The starting design was a 118-residue nanobody that sat with all three CDR loops against a largely helical face of its target, the competence protein ComFB from Arcobacteraceae (possibly a single domain of it). All structures and binding outcomes described here were computed, not measured.

Target sequence: MNVIEQLEKLLKTEVLIQVNEEIKVIEKFLLKQKDSEDLKVELDYMLDVKKYYEQVLLHIDKKILSEEDAVKILQDLEDMRDDEDDI

Starting nanobody sequence: QVKLEESGGGLVQAGGSLRLSCAASGSLSTFIKVGWFRQAPGKEREFVADIEIFFGDTYYADSVKGRFTIYRDNYKNTVYLQMNSLKPEDTAVYYCNAKGAYRRKNYWGQGTQVTVSS

Numbering runs sequentially along each chain and follows no antibody scheme. In CDR1, Ile32 lay against the target's Asp48, Val49 and Tyr52, and Lys33 formed a salt bridge with that aspartate. In CDR2, Phe54 covered a patch around the target's Val56, while Glu52 and Asp57 paired with the target's Lys51. CDR3 ran past the target's Tyr45, Tyr53 and Met80, with Arg104 reaching the target's Glu22 and Glu42. Each mutant was made from, and compared with, the best design up to that point, called the parent.

The first mutant changed arginine 103 to lysine in CDR3. Its predicted grip on the target was no tighter or looser than before. The arginine had rested against the target's Asp83, and the lysine kept the positive charge but leaned on the target's Met80. The parent was retained.

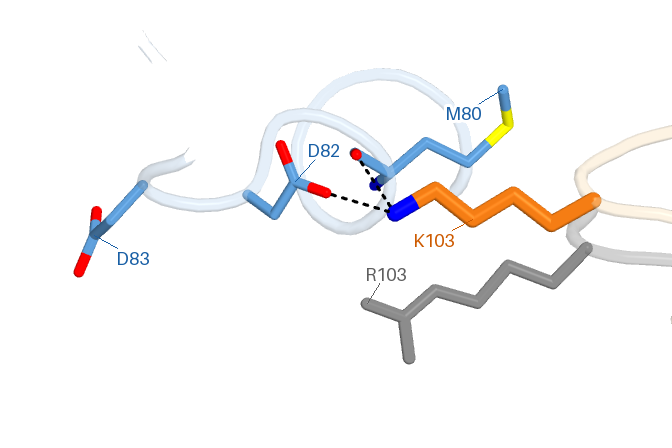
Arginine 103 to lysine beside the target's Met80, Asp82 and Asp83, with the old side chain in gray, the new one in orange and target residues in blue. Each close-up shows one of several predicted models, with close polar atoms joined by dashes; the discussion ignores those that don't recur across predictions.

The outcome of phenylalanine 31 to leucine, in CDR1, was essentially no change in predicted engagement. Both side chains only grazed the target's Tyr52, so the ring probably contributed little directly. The substitution was not kept.

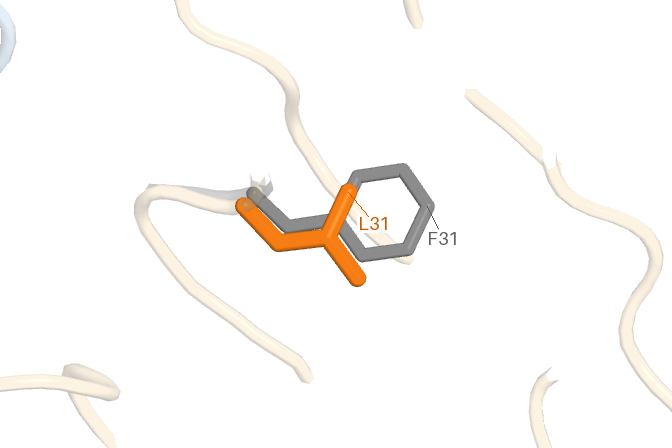
Phenylalanine 31 to leucine, with no target residue near enough to be drawn.

Phenylalanine 54 to valine, glycine 100 to lysine and arginine 104 to threonine together counted as a loss for predicted binding. The mutant could not be placed reliably on the target. Shortening Phe54 and removing the salt bridges of Arg104 may both have hurt, but neither could be separated from the added lysine.

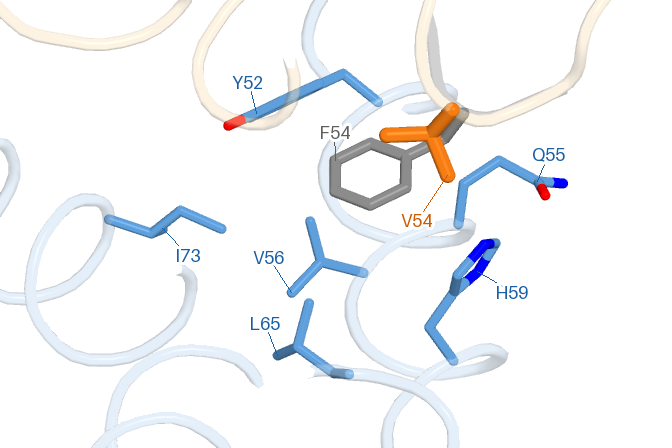
Phenylalanine 54 to valine, overlaid on the parent's pose among the target's Tyr52, Gln55, Val56, His59, Leu65 and Ile73.

With phenylalanine 54 to leucine and phenylalanine 55 to aspartate applied in CDR2, predicted binding was greatly enhanced. Leu54 gave up the target's Leu65 and Ile73 but still covered its Tyr52, Gln55, Val56 and His59, adding a backbone hydrogen bond to the histidine. Phe55 had lain against the target's Lys51 and Gln55, whereas Asp55 formed a salt bridge with the lysine. An acid plausibly suited that polar spot better than a ring, though the credit belonged to the pair. This mutant became the parent.

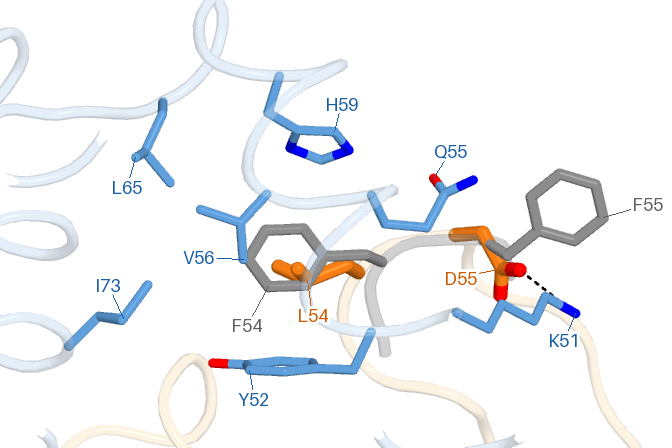
Phenylalanine 54 to leucine and phenylalanine 55 to aspartate, with target residues including Lys51, Tyr52, Gln55, Val56 and His59.

The leucine 54 to methionine mutant paralleled the parent in predicted binding. Methionine touched the same target residues and kept the backbone hydrogen bond, suggesting that the patch accepted either flexible, nonpolar side chain. Leucine stayed.

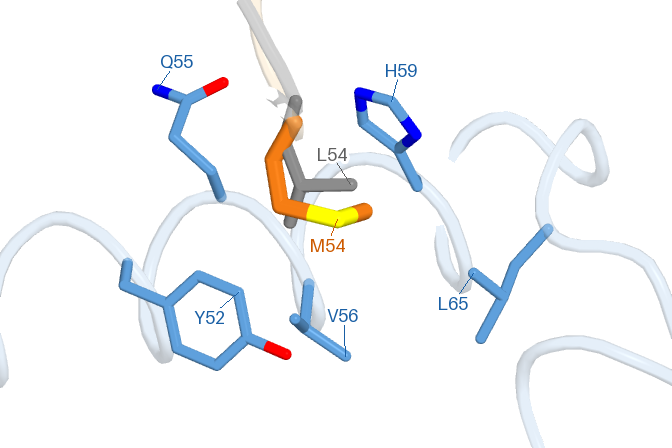
Leucine 54 to methionine against the target's Tyr52, Gln55, Val56, His59 and Leu65.

Versus the parent, serine 29 to tyrosine with arginine 104 to isoleucine was predicted to bind worse. Tyr29 reached the target's Leu65 but lost the serine's hydrogen bond to the target's Asp69. Arg104 had lain along the target's Glu42 and Tyr45, while isoleucine merely brushed the tyrosine. Both substitutions put more hydrophobic groups near acidic residues, a likely cost.

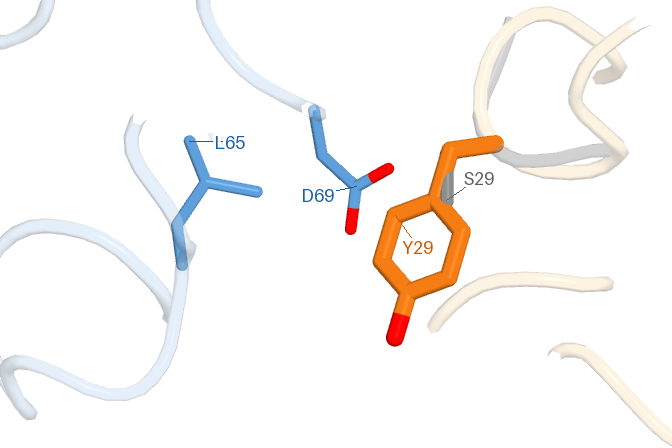
Serine 29 to tyrosine next to the target's Leu65 and Asp69.

Another mutant combined isoleucine 32 to leucine, arginine 103 to serine and arginine 104 to glycine. Its modelled grip was much looser than the parent's. Leu32 kept the isoleucine's contacts and added the target's Tyr45, and Ser103 touched the target's Met80. Gly104 kept only its backbone hydrogen bond to that tyrosine, and nearby Gly100, Ala101 and Tyr102 all lost contacts. Stripping both positive charges from a loop facing acidic residues may have unsettled it.

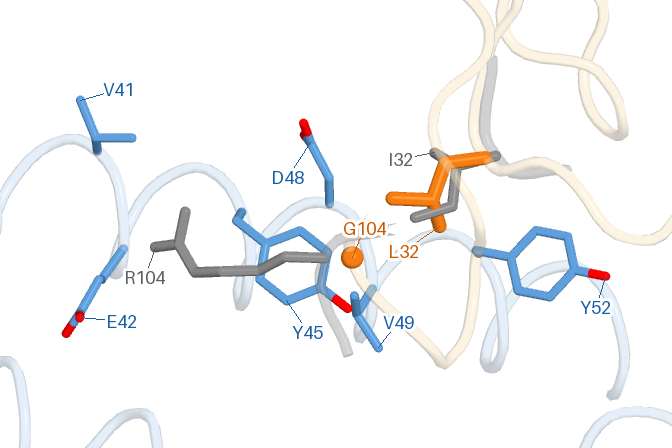
Isoleucine 32 to leucine and arginine 104 to glycine, with target residues including Glu42, Tyr45, Asp48, Val49 and Tyr52.

The outcome of phenylalanine 31 to histidine with glycine 100 to asparagine was a large loss in predicted engagement. His31 remained peripheral, and Asn100 kept the glycine's backbone hydrogen bond to the target's Tyr45. Tyr102 lost a hydrogen bond to the target's Asp83, while Arg104 gained a salt bridge with the target's Glu22. These small differences did not explain the drop.

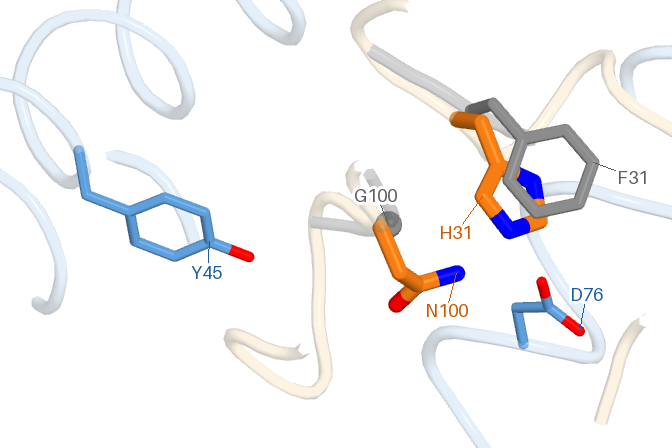
Glycine 100 to asparagine and phenylalanine 31 to histidine, shown with the target's Tyr45 and Asp76.

Threonine 30 to phenylalanine, glycine 100 to leucine and arginine 103 to histidine amounted to a heavy loss for predicted binding. Phe30 stayed on the target's Lys72 and Asp76 but no longer met its Ile73. Leu100 added no contact, His103 settled against the target's Met80 and Asp83, and Leu54 lost its backbone hydrogen bond. The extra hydrophobic bulk near a target aspartate may have fitted poorly.

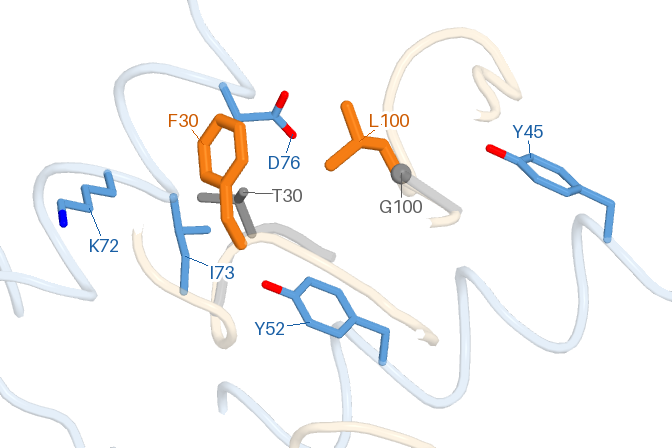
Threonine 30 to phenylalanine and glycine 100 to leucine near the target's Tyr45, Tyr52, Lys72, Ile73 and Asp76.

With glycine 100 to phenylalanine and alanine 101 to isoleucine applied, predicted binding was sharply reduced, and no dependable pose emerged. In the parent, both backbones hydrogen-bonded to the target's Tyr45, and the alanine's methyl group nestled against the target's Tyr52 and Tyr53. This close-fitting stretch perhaps had no room for both larger side chains.

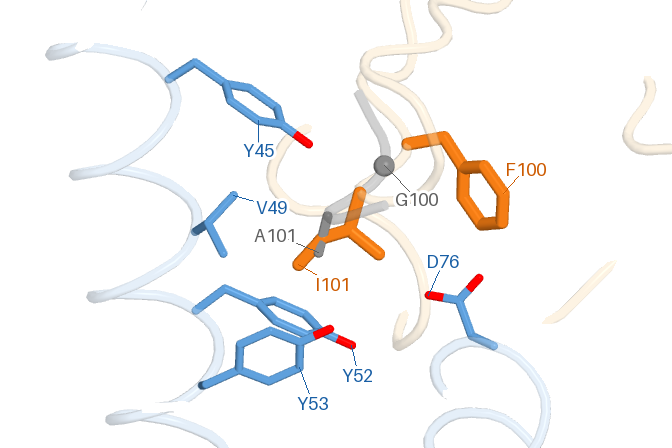
Alanine 101 to isoleucine and glycine 100 to phenylalanine, with the target's Tyr45, Val49, Tyr52, Tyr53 and Asp76.

The mutant carrying lysine 33 to isoleucine and aspartate 55 to asparagine underperformed the parent in predicted binding. The old residues had formed salt bridges with the target's Asp48 and Lys51, respectively, and their neutral replacements made only glancing contact. Lost charge pairing was the likely cause, though the share of each was unknown.

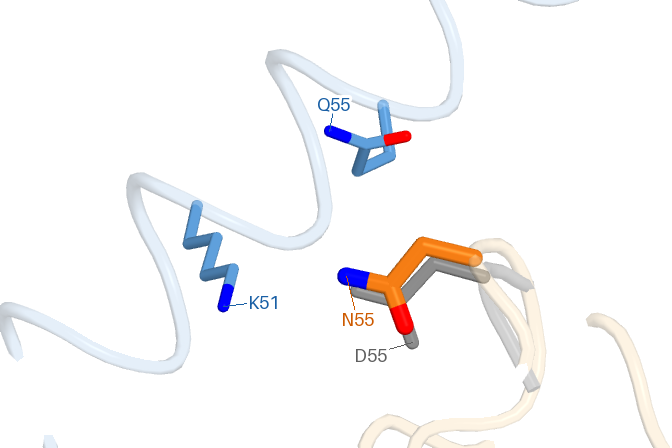
Aspartate 55 to asparagine beside the target's Lys51 and Gln55.

Versus the parent, serine 27 to alanine, isoleucine 32 to tryptophan and arginine 104 to lysine were together predicted to bind far worse. Ala27 lost the serine's hydrogen bond to the target's Asp69, Trp32 missed the target's Val49, and Lys104 no longer lay along the target's Glu42 and Tyr45. The nanobody shifted, and Lys33 and Asp55 lost their salt bridges. The large indole ring may have forced the move.

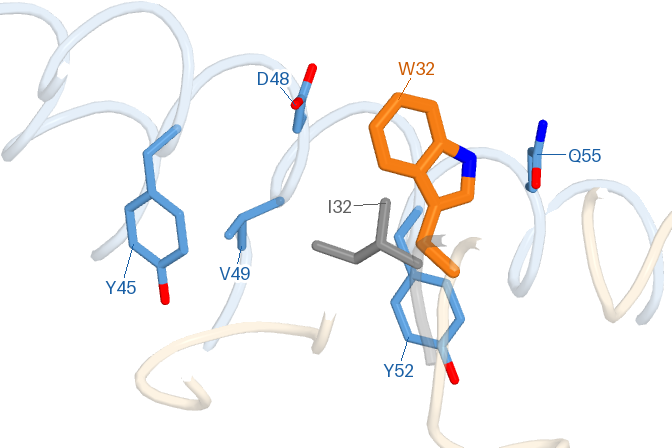
Isoleucine 32 to tryptophan among the target's Tyr45, Asp48, Val49, Tyr52 and Gln55.

The tyrosine 102 to tryptophan mutant had about the same predicted grip as the parent. Tyrosine had hydrogen-bonded to the target's Asp83 and Met80 backbone. Tryptophan instead entered a mostly nonpolar target pocket that included Val15, Val19, Met46, Val49 and Tyr53, while Gly100 and Ala101 each lost contact with a target tyrosine. The new burial apparently only offset the losses, and tyrosine stayed.

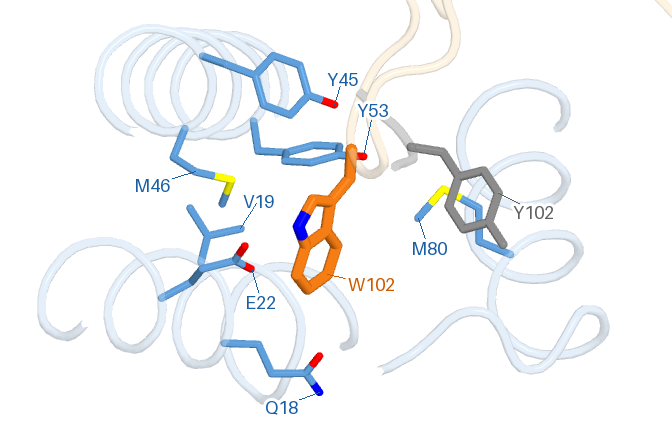
Tyrosine 102 to tryptophan, with target residues including Gln18, Val19, Met46, Tyr53 and Met80.

The outcome of serine 27 to tryptophan, leucine 54 to glutamate and arginine 103 to lysine was a steep loss in predicted engagement. No trustworthy pose was available. Lys103 had been harmless in an earlier parent, so suspicion fell on the charge placed in Leu54's largely nonpolar patch and the bulk replacing Ser27 beside the target's Asp69.

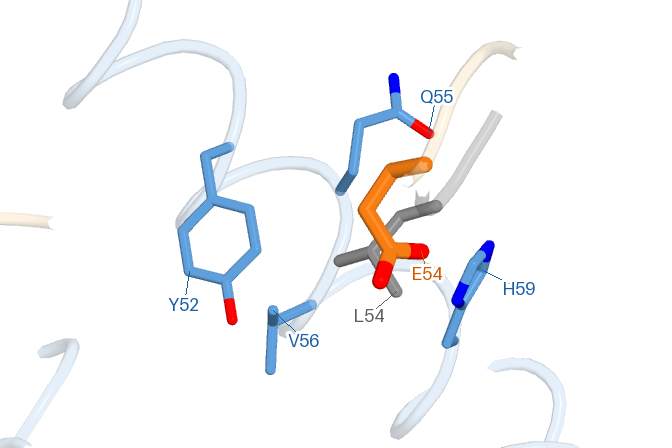
Leucine 54 to glutamate, shown with the target's Tyr52, Gln55, Val56 and His59.

Glutamate 52 to arginine, in CDR2, counted as a large gain for predicted binding. The glutamate had shared the target's Lys51 with the nanobody's Asp55 and Asp57, whereas arginine formed a salt bridge with the target's Asp48. In CDR3, Lys105 gained a salt bridge with the target's Asp76, although Ala101 lost its backbone hydrogen bond. Trading a possibly redundant acid for a base seemed to suit this acidic target. The mutant became the parent.

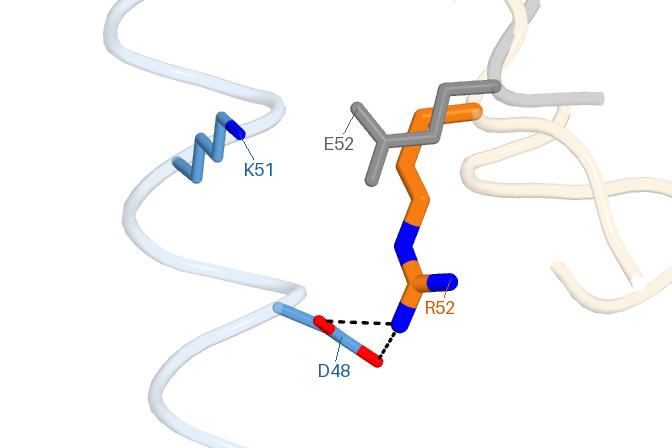
Glutamate 52 to arginine with the target's Asp48 and Lys51.

With arginine 103 to serine applied, predicted binding was greatly reduced. In this parent, Arg103 paired with the target's Glu42 and lay on its Tyr45, while serine touched only the target's Met80. Arg104 took over the glutamate, but Lys105 came away from the target's Asp76. The arginine appeared to support this particular arrangement of CDR3.

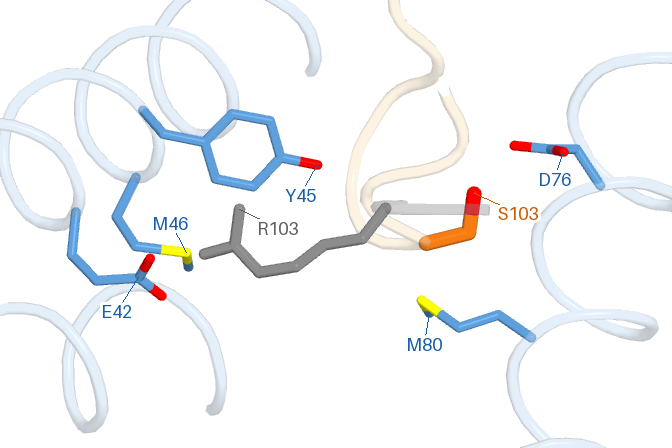
Arginine 103 to serine, with the target's Glu42, Tyr45, Met46, Asp76 and Met80.

The lysine 33 to arginine mutant fell far short of the parent in predicted binding. The salt bridge with the target's Asp48 survived, but Asp57 lost its pairing with the target's Lys51, and CDR3 both lost and gained contacts. A second arginine near Arg52 may have crowded the site, although the contacts left the size of the loss unexplained.

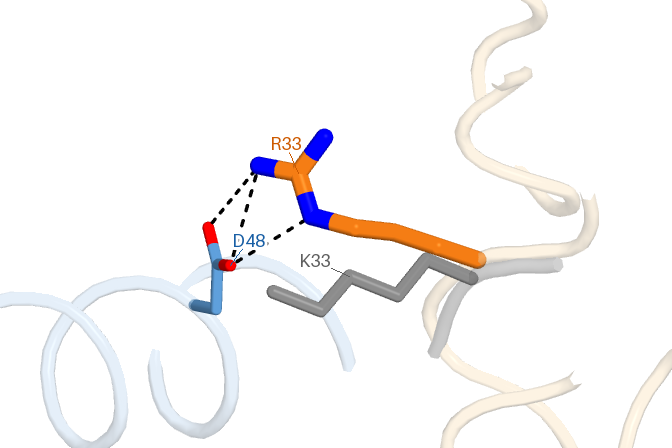
Lysine 33 to arginine beside the target's Asp48.

Versus the parent, isoleucine 32 to leucine, glycine 100 to arginine and arginine 103 to serine were together predicted to bind better. The pose shifted, and Leu32 exchanged the target's Val49 for its Tyr45. Arg100 kept the glycine's backbone hydrogen bond and reached the target's Asp76, to which Ser103 now hydrogen-bonded instead of pairing with the target's Glu42. Thr30 and Ala101 gained backbone hydrogen bonds, while Ser29 lost the target's Asp69 and Lys33 lost its salt bridge. Since Ser103 alone had been costly, and the other mutants altering Gly100 had fared poorly, the gain probably depended on this combination and parent. All three substitutions were kept.

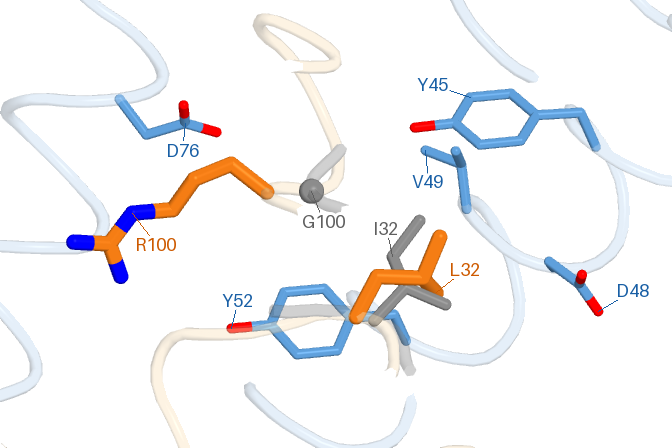
Isoleucine 32 to leucine and glycine 100 to arginine among the target's Tyr45, Asp48, Val49, Tyr52 and Asp76.

That mutant was the best overall, with a confidently modelled interface and far better predicted binding than the starting design. It carried Leu32, Arg52, Leu54, Asp55, Arg100 and Ser103.

Final nanobody sequence: QVKLEESGGGLVQAGGSLRLSCAASGSLSTFLKVGWFRQAPGKEREFVADIRILDGDTYYADSVKGRFTIYRDNYKNTVYLQMNSLKPEDTAVYYCNAKRAYSRKNYWGQGTQVTVSS

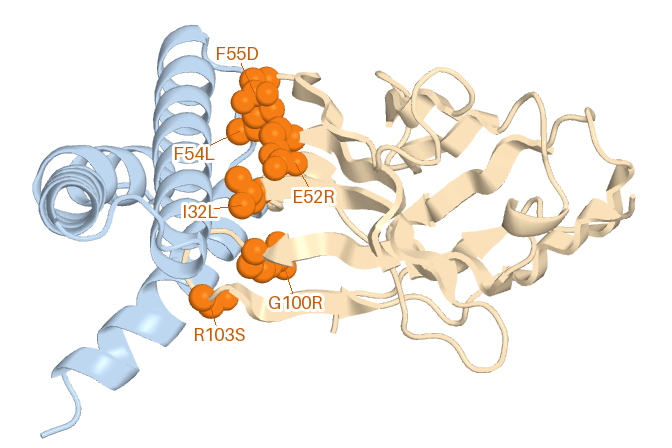
The final complex, with the target in pale blue, the nanobody in pale orange and the side chains that differ from the start as orange spheres.

The predictions favored a close fit around the target's Tyr45, Tyr52 and Tyr53, built from CDR1 and CDR3 backbone hydrogen bonds, a medium aliphatic side chain at nanobody position 32 and a small one at 101. Nanobody position 54 suited leucine or methionine over the target's Val56 and His59, and position 102 accepted tyrosine or tryptophan.

Around that core, they favored matched charges: the nanobody's Arg52 facing the target's Asp48, Arg104 facing Glu42, Lys105 facing Asp79, and Asp57 facing Lys51. Asp55 arrived in a favorable pair, but ended up against the target's Gln55 without its salt bridge. The target's Asp76 took Arg100 and Ser103 together, and its Asp69 took a hydrogen bond from Ser27.

The predictions disfavored arginine at nanobody position 33 in the presence of Arg52, and serine at 103 on its own. On weaker evidence from combined substitutions, they also argued against bulky aromatics at 27, 29, 30 or 32, large hydrophobic residues at 100 and 101, an acid at 54, and removing Arg104.